Side-chain changes in a minibinder against phosphopantetheine adenylyltransferase

The target was phosphopantetheine adenylyltransferase from Cereibacter sphaeroides, with the sequence: MRIGLYPGTFDPLTLGHLDIIQRAMALVDRLVIGVAINRDKGPLFSLEERVRMVESECRAIAANGGEIVVHPFENLLIDCARDVGASVILRGLRAVADFEYEFQMVGMNRALDAGIETVFLMADARRQAIASKLVKEIARLGGDVSSFVTPDVGAALMAKYR

The starting minibinder had the sequence: DRAGMDVILLINFGKVKDPAALMQLMRNLMRMIDLGLAGDEDGVRRYFASLSPRDRRAARRVFERSGASYFLRLVNEVEAAE

Predicted starting complex, target first:
């Protein structure tokens, strides 16, 4: 019935991402998690690793009702939304550093398809400070990331920097 | 306790008639959210009080639609004091 698209790189998936996913499930019948391939940015985790990570961590959320589908993409966000039949694109509000960039991208999507809404979600305050880039830097320096990621993601981060 | 700071903005850009007003709404919301996350409730109240009646109505509508009870309490305090 209502399909939403939550796009991101998820490199790695964080507790902030999971909080947004859980909140998004209240707004849609099916949530498509769009995993951006992002070859140009050199993600720490391979696409396959990021997809498995998202699928594994979202299993409990889907058990509470609704449907979660993981969809890798490298096309324009609006074309991805059309491919999966999404009528709403969900974004975390704490993408503050790229706020005006995100607004320009939403404006471009409007020019291409006026029927797609964009929803910004505010996660729990404790989760809002979690950025994947910061988590990776903490892990690289040998810091404790257990407050920012699940145990399995934390272990995967440690394996990457050993 | 900051747990009730959920905010949801529904933006259908295909129907946007005033992009500048929408951008201002986004800036106002992000500013108040940043202040609330910092625990600066007086800052939230002062910022909301500084807004035009139009900008107050736009922000309040988002807080109402989002069930953002933390911010609704603060903006109600401003308007009750006026």
């Amino acid at each position: 019935m209502r399909i939403g698209l939550y796009p991101g790189t998820f490199d790695p998936l964080t507790l902030g991402h999971l909080d947004i996913i859980q909140r998004a499930m209240a707004l849609v019948d099916r949530l498509v998690i769009g995993v951006a391939i992002n070859r140009d940015k050199g993600p720490l985790f391979s696409l396959e690793e990021r997809v498995r990570m998202v699928e594994s961590e979202c299993r409990a959320i889907a058990a509470n009702g609704g449907e979660i589908v993981v969809h890798p993409f490298e096309n324009l966000l609006i074309d991805c939304a059309r491919d999966v039949g999404a009528s709403v694109i969900l974004r975390g509000l704490r993408a503050v550093a790229d706020f005006e960039y995100e607004f320009q991208m939403v404006g471009m999507n409007r020019a291409l398809d006026a029927g797609i809404e964009t929803v910004f979600l505010m996660a729990d305050a404790r989760r809002q400070a979690i950025a994947s880039k910061l988590v990776k830097e903490i892990a690289r320096l040998g810091g404790d990331v257990s407050s920012f990621v699940t145990p399995d993601v934390g272990a995967a981060l440690m394996a990457k920097y050993r | 306790d900051r747990a009730g700071m959920d905010v949801i903005l529904l933006i259908n850009f295909g129907k946007v008639k005033d992009p500048a007003a929408l951008m201002q709404l986004m800036r106002n919301l992000m500013r108040m959210i940043d202040l609330g996350l910092a625990g600066d409730e007086d800052g939230v109240r002062r910022y909301f009080a500084s807004l035009s009646p139009r900008d107050r109505r736009a922000a309040r509508r988002v807080f109402e639609r989002s069930g953002a009870s933390y911010f609704l309490r603060l903006v109600n305090e401003v308007e009750a004091a006026e």

All structures and binding outcomes described here were computed by a model, and none was measured.

The first mutant carried L37I, in the binder's first helix, and performed about as well as the starting design in silico. The change moved a branch in the side chain while preserving its size and hydrophobicity. Neither design could be placed reliably on the target, so no contacts could be compared, and the starting design remained the parent.

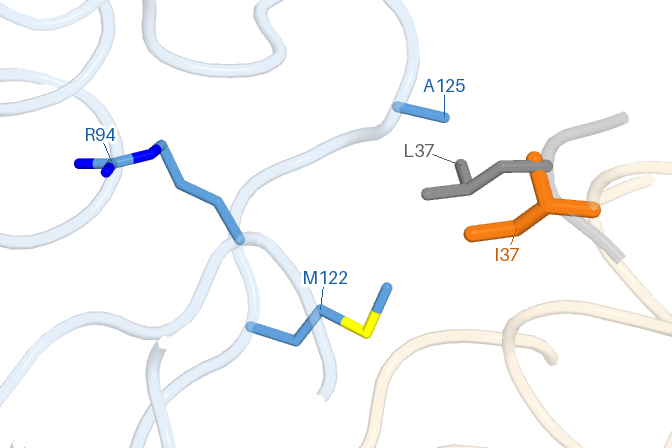
The binder's L37I change is shown with the old side chain in gray, the new one in orange and target residues Arg94, Met122 and Ala125 in blue. Only one of the repeated predictions is pictured each time, with dashes for its possible hydrogen bonds; only those that persist from model to model count as bonds in the text.

G14V, in a binder loop, and L22M, in the first helix, were together predicted to diminish binding. Valine restricts a backbone that glycine leaves flexible, while methionine is a more pliable counterpart of leucine. With the binding geometry uncertain, neither change could be singled out as the cause, and both were dropped.

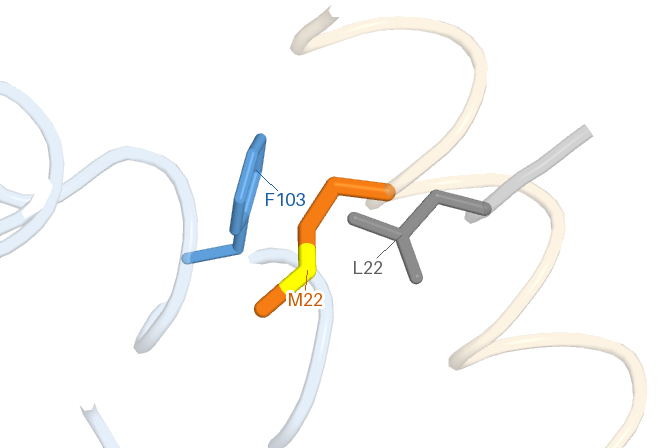
The binder's L22M change is shown with target Phe103.

The mutant combining I11D with R27N underperformed in silico. It put a carboxylate at a hydrophobic position in the binder's first strand and removed a positive charge from the first helix. Either might have been costly, but there was no dependable model of the complex to show how.

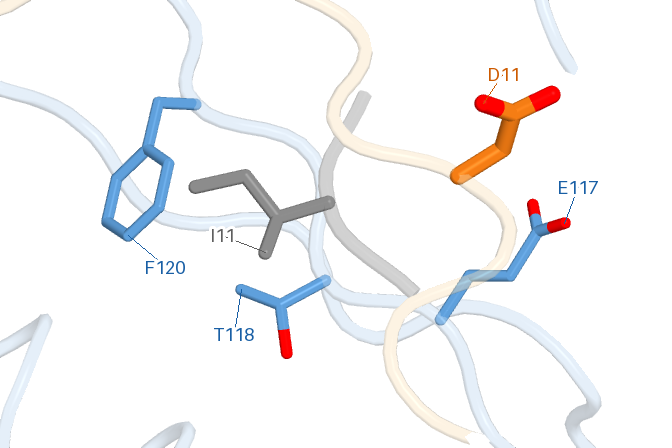
The binder's I11D change is shown with target residues Glu117, Thr118 and Phe120.

With M26L and D34E, both in the first helix, predicted binding stayed about the same. These were conservative changes, leaving binder position 26 hydrophobic and position 34 acidic. The binder's placement remained unresolved, and the parent was kept.

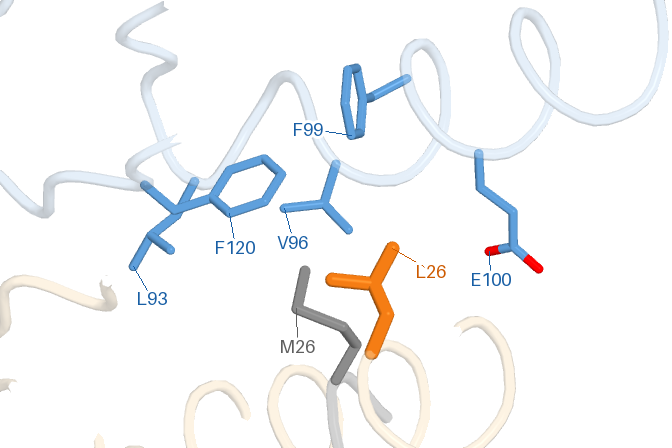
The binder's M26L change is shown with target residues Leu93, Val96, Phe99, Glu100 and Phe120.

L22D made little difference in silico and was not retained. Replacing leucine with a charged group is usually expensive at a tightly buried site, so binder Leu22 may have contributed little in this parent. The lack of a settled pose left that reading tentative.

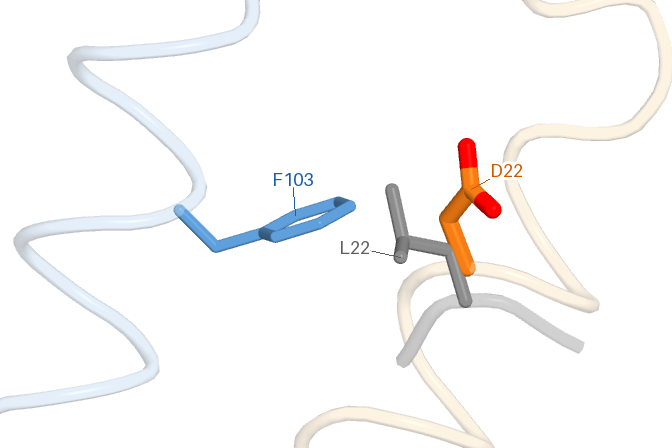
The binder's L22D change is shown with target Phe103.

On its own, R27N was predicted to diminish binding. Exchanging the binder's long, cationic Arg27 for a short neutral amide was therefore unfavorable in this parent, although no reliable contacts explained why. The result also meant that the earlier decline with I11D and R27N could not be assigned to the aspartate.

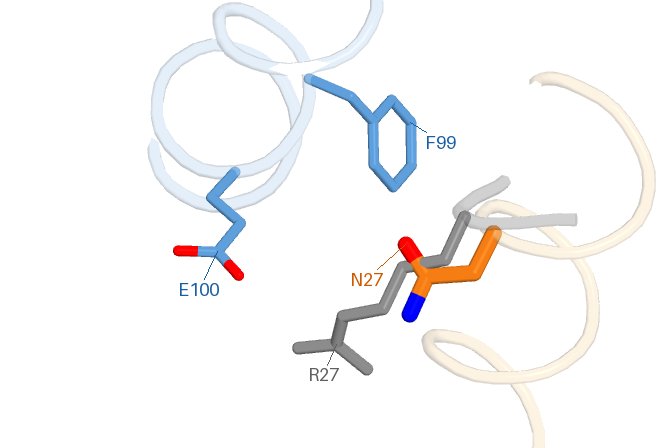
The binder's R27N change is shown with target residues Phe99 and Glu100.

The pair I8M and L10V left the design roughly level with the parent in silico. Both positions in the binder's first strand stayed hydrophobic, one gaining a more flexible side chain and the other a smaller one. No clear binding mode emerged, and neither change was kept.

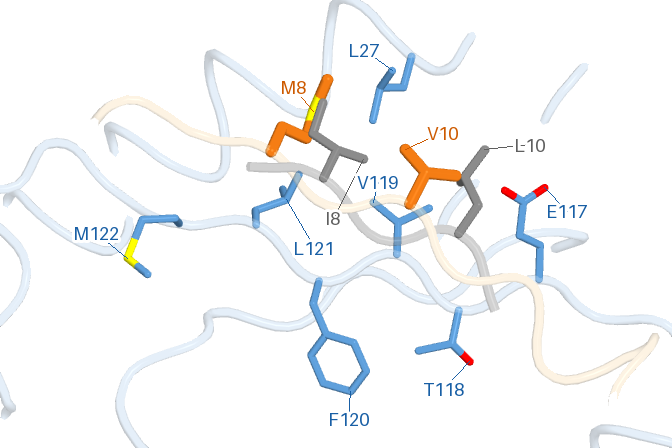
The binder's I8M and L10V changes are shown with target Leu27 and the target stretch from Glu117 to Met122.

A mutant bearing L9H and F13D underperformed in silico. Binder Leu9, in the first strand, and Phe13, in the loop after it, both gave way to polar residues. The loss of hydrophobic surface was a plausible cause, but the poses were too uncertain to confirm it, and the two effects could not be separated.

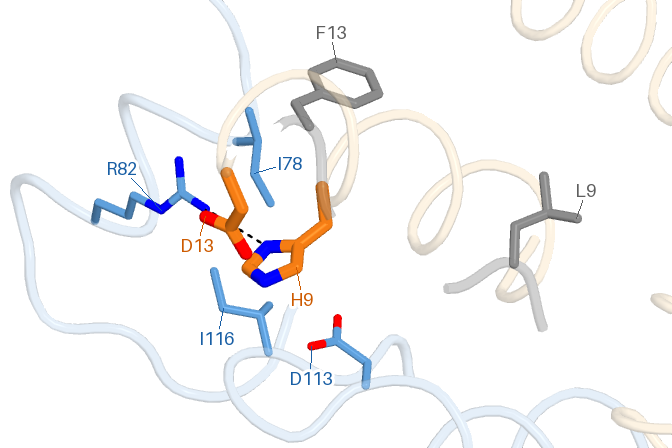
F13D and L9H are shown with the old binder laid onto the new pose, alongside target residues Ile78, Arg82, Asp113 and Ile116.

L22F was predicted to leave binding essentially unchanged. Unlike the parent, this mutant could be positioned on the target, with binder Phe22 lying against the helical target residues Phe99 and Phe103. An aromatic ring is chemically suited to such a patch, yet it brought no clear advantage, and the starting design continued as the parent.

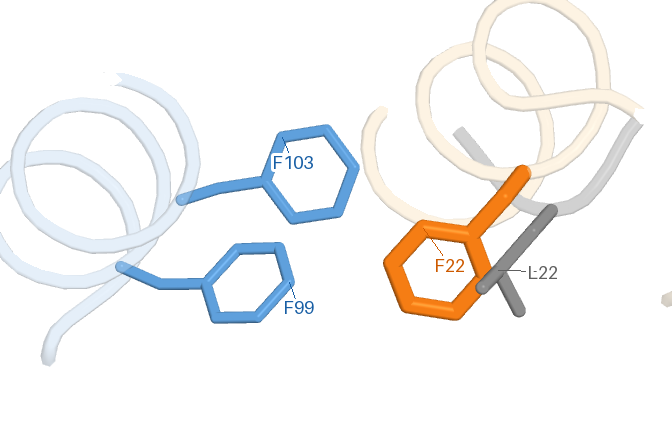
The binder's L22F change is shown with target residues Phe99 and Phe103.

Introducing L10P with L22K diminished predicted binding. Proline lacks an amide hydrogen and may have distorted the binder's first strand, while lysine added a charge to the helix. The earlier tolerance of aspartate at binder position 22 made proline the likelier cause, though it was never tested alone and no trustworthy pose was obtained.

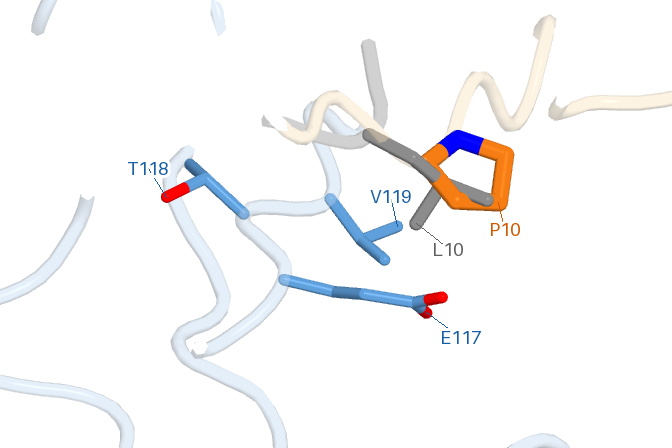
The binder's L10P change is shown with target residues Glu117, Thr118 and Val119.

I33H, in the first helix, was predicted to boost binding. Whereas the parent had no well-defined position on the target, the mutant adopted one in which binder His33 rested against target Met122 and formed a hydrogen bond to its backbone. Histidine offers both a flat packing surface and polar ring nitrogens, which may suit the end of this target strand better than the purely aliphatic isoleucine. This mutant became the parent.

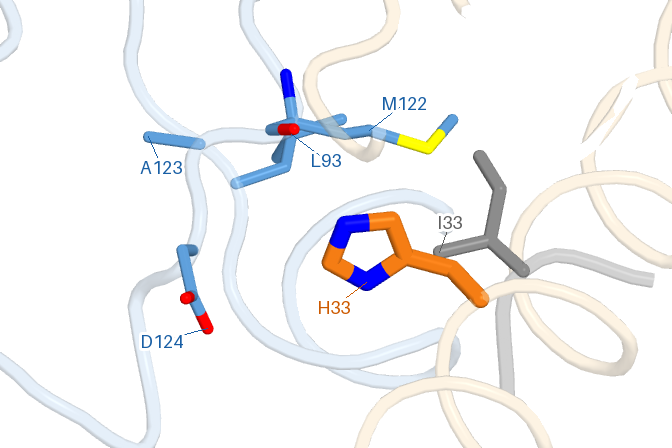
The binder's I33H change is shown with target residues Leu93, Met122, Ala123 and Asp124.

On that background, the combination of D1E and N12I underperformed in silico and was set aside. In the parent, binder Asp1 only grazed target Asp124 and Arg127, whereas the binder's loop residue Asn12 hydrogen-bonded to the backbone of target Ala114 and lay against Glu117. The mutant could no longer be placed with confidence. An isoleucine side chain cannot form hydrogen bonds, so N12I seemed the more probable cause, although it was not isolated.

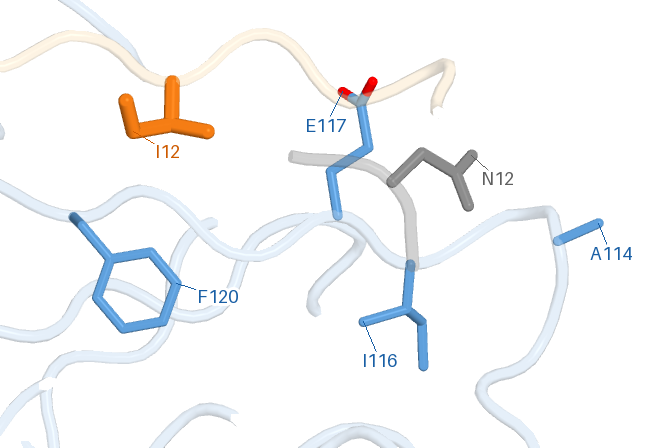
N12I is shown with the mutant laid onto the parent's pose, alongside target residues Ala114, Ile116, Glu117 and Phe120.

The mutant with I11V and G14A outperformed the parent in silico. Binder Val11 preserved what isoleucine had provided, a main-chain hydrogen bond with target Thr118 and packing against Phe120. Binder Gly14 had made no consistent contact, but Ala14 reached target Ala114. The added methyl group may have filled a small space between the loops, although the gain could be credited only to the pair. Binder His33 lost its hydrogen bond to the backbone of target Met122, suggesting that this bond was dispensable. Both changes were carried forward.

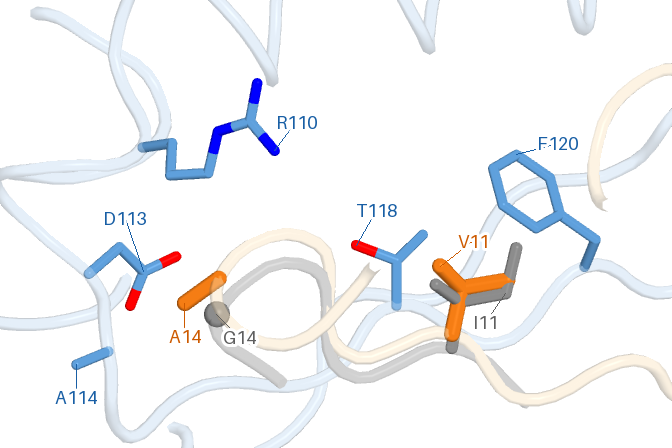
The binder's I11V and G14A changes are shown with target residues Arg110, Asp113, Ala114, Thr118 and Phe120.

Together, M30I and L37S in the first helix were predicted to boost binding. Binder Met30 had touched target Ala95, Val96 and Met122, while Ile30 kept Met122 and engaged Leu93 and Arg94 instead. Binder Leu37 had leaned on target Ala125, which the smaller Ser37 only brushed. Elsewhere, binder Leu29 gained contact with target Leu93, and target Glu100 lost both its packing with binder Met23 and its salt bridge with binder Arg27. The shorter side chains may have let the helix settle more snugly around target Leu93, but their separate contributions were unknown. This mutant became the parent.

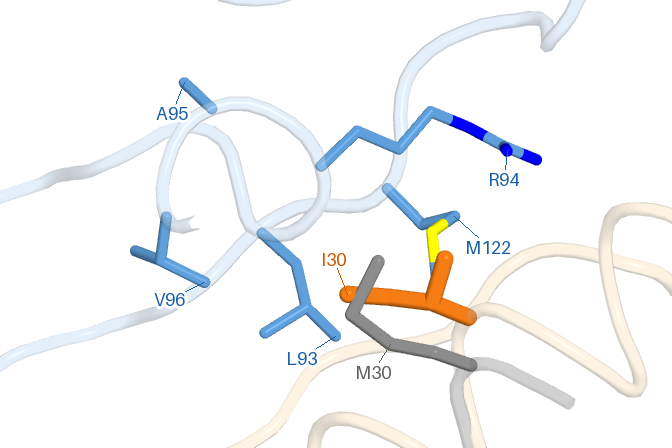
The binder's M30I change is shown with target residues Leu93, Arg94, Ala95, Val96 and Met122.

F13Q underperformed by a wide margin in silico. The ring of binder Phe13 had nestled among target Phe103, Val106, Thr118 and Phe120, spanning a helix and a strand, whereas Gln13 retained only Val106. A polar amide was presumably a poor substitute in this largely hydrophobic pocket. Binder Ile30 also lost contact with target Arg94. Binder Met23 and Arg27 regained their interactions with target Glu100, but these did not make up the loss, and the parent was kept.

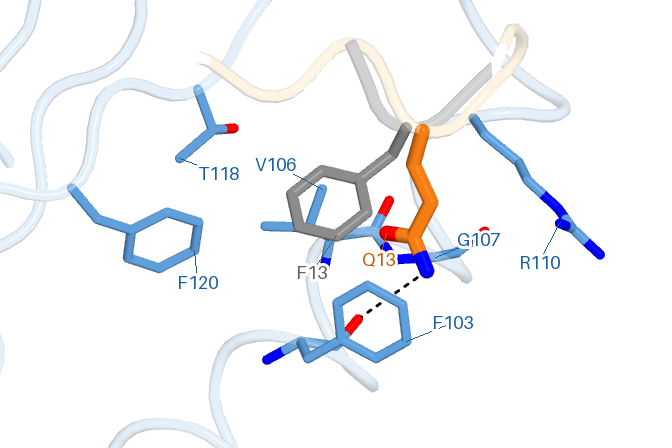
The binder's F13Q change is shown with target residues Phe103, Val106, Gly107, Arg110, Thr118 and Phe120.

V11N combined with P19V was predicted to diminish binding sharply. Binder Val11 had paired with the backbone of target Thr118 and packed against Phe120, but Asn11 made only glancing contact with target Glu117 and Thr118. At binder position 19, in the first helix, valine touched target Phe103 as proline had. Farther away, binder Leu9 lost target Phe120, and binder Met26 and Leu29 lost target Leu93. Binder Ile30 picked up target Ala95, and the contacts with target Glu100 returned. Asparagine is polar and favors strands less than valine does, so it may have loosened the strand pairing, although a contribution from P19V could not be excluded.

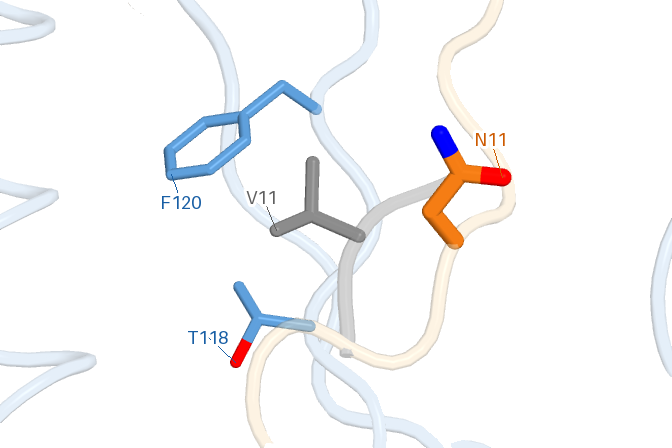
The binder's V11N change is shown with target residues Thr118 and Phe120.

The best design of the series carried I11V, G14A, M30I, I33H and L37S. It far outperformed the starting design in silico and had a confidently modelled interface.

Its sequence was: DRAGMDVILLVNFAKVKDPAALMQLMRNLIRMHDLGSAGDEDGVRRYFASLSPRDRRAARRVFERSGASYFLRLVNEVEAAE

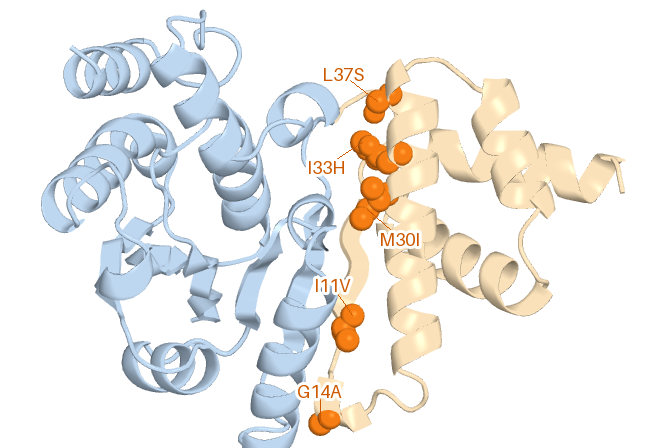
The whole final complex is shown with the target in pale blue, the binder in pale orange and the side chains that differ from the start as orange spheres.

Overall, the predictions favored a binder that laid a hydrophobic strand alongside the target's own. Binder Val7, Leu9 and Val11 formed main-chain hydrogen bonds with target Met122, Phe120 and Thr118, respectively, while binder Ile8 and Leu10 covered target Leu121 and Val119. In the following loop, the clearest preference was for a large hydrophobic ring at binder position 13. It was flanked by Asn12, which bonded to the backbone of target Ala114, and by the binder's small Ala14, which sat against target Arg110 and Ala114.

Along the binder's first helix, the favored design presented nonpolar Pro19, Leu22, Met23 and Met26 to the target patch formed by Phe99 and Phe103, although position 22 had tolerated varied chemistry in the starting design. Aliphatic Leu29 and Ile30 of the binder met target Leu93, and a polar ring at binder position 33 combined packing against target Met122 with a hydrogen bond to Arg94. The binder's acidic Asp6 and Asp34 added salt bridges to target Arg23 and Arg94, respectively.

The predictions argued most directly against a polar replacement for binder Phe13 and, in the starting design, against R27N. Paired changes cautioned less firmly against polar residues at binder positions 9 and 11, proline within the strand, and loss of the amide at position 12. A salt bridge to target Glu100 did not appear worth pursuing at the expense of strand pairing or of hydrophobic packing around target Leu93, Phe103 and Phe120.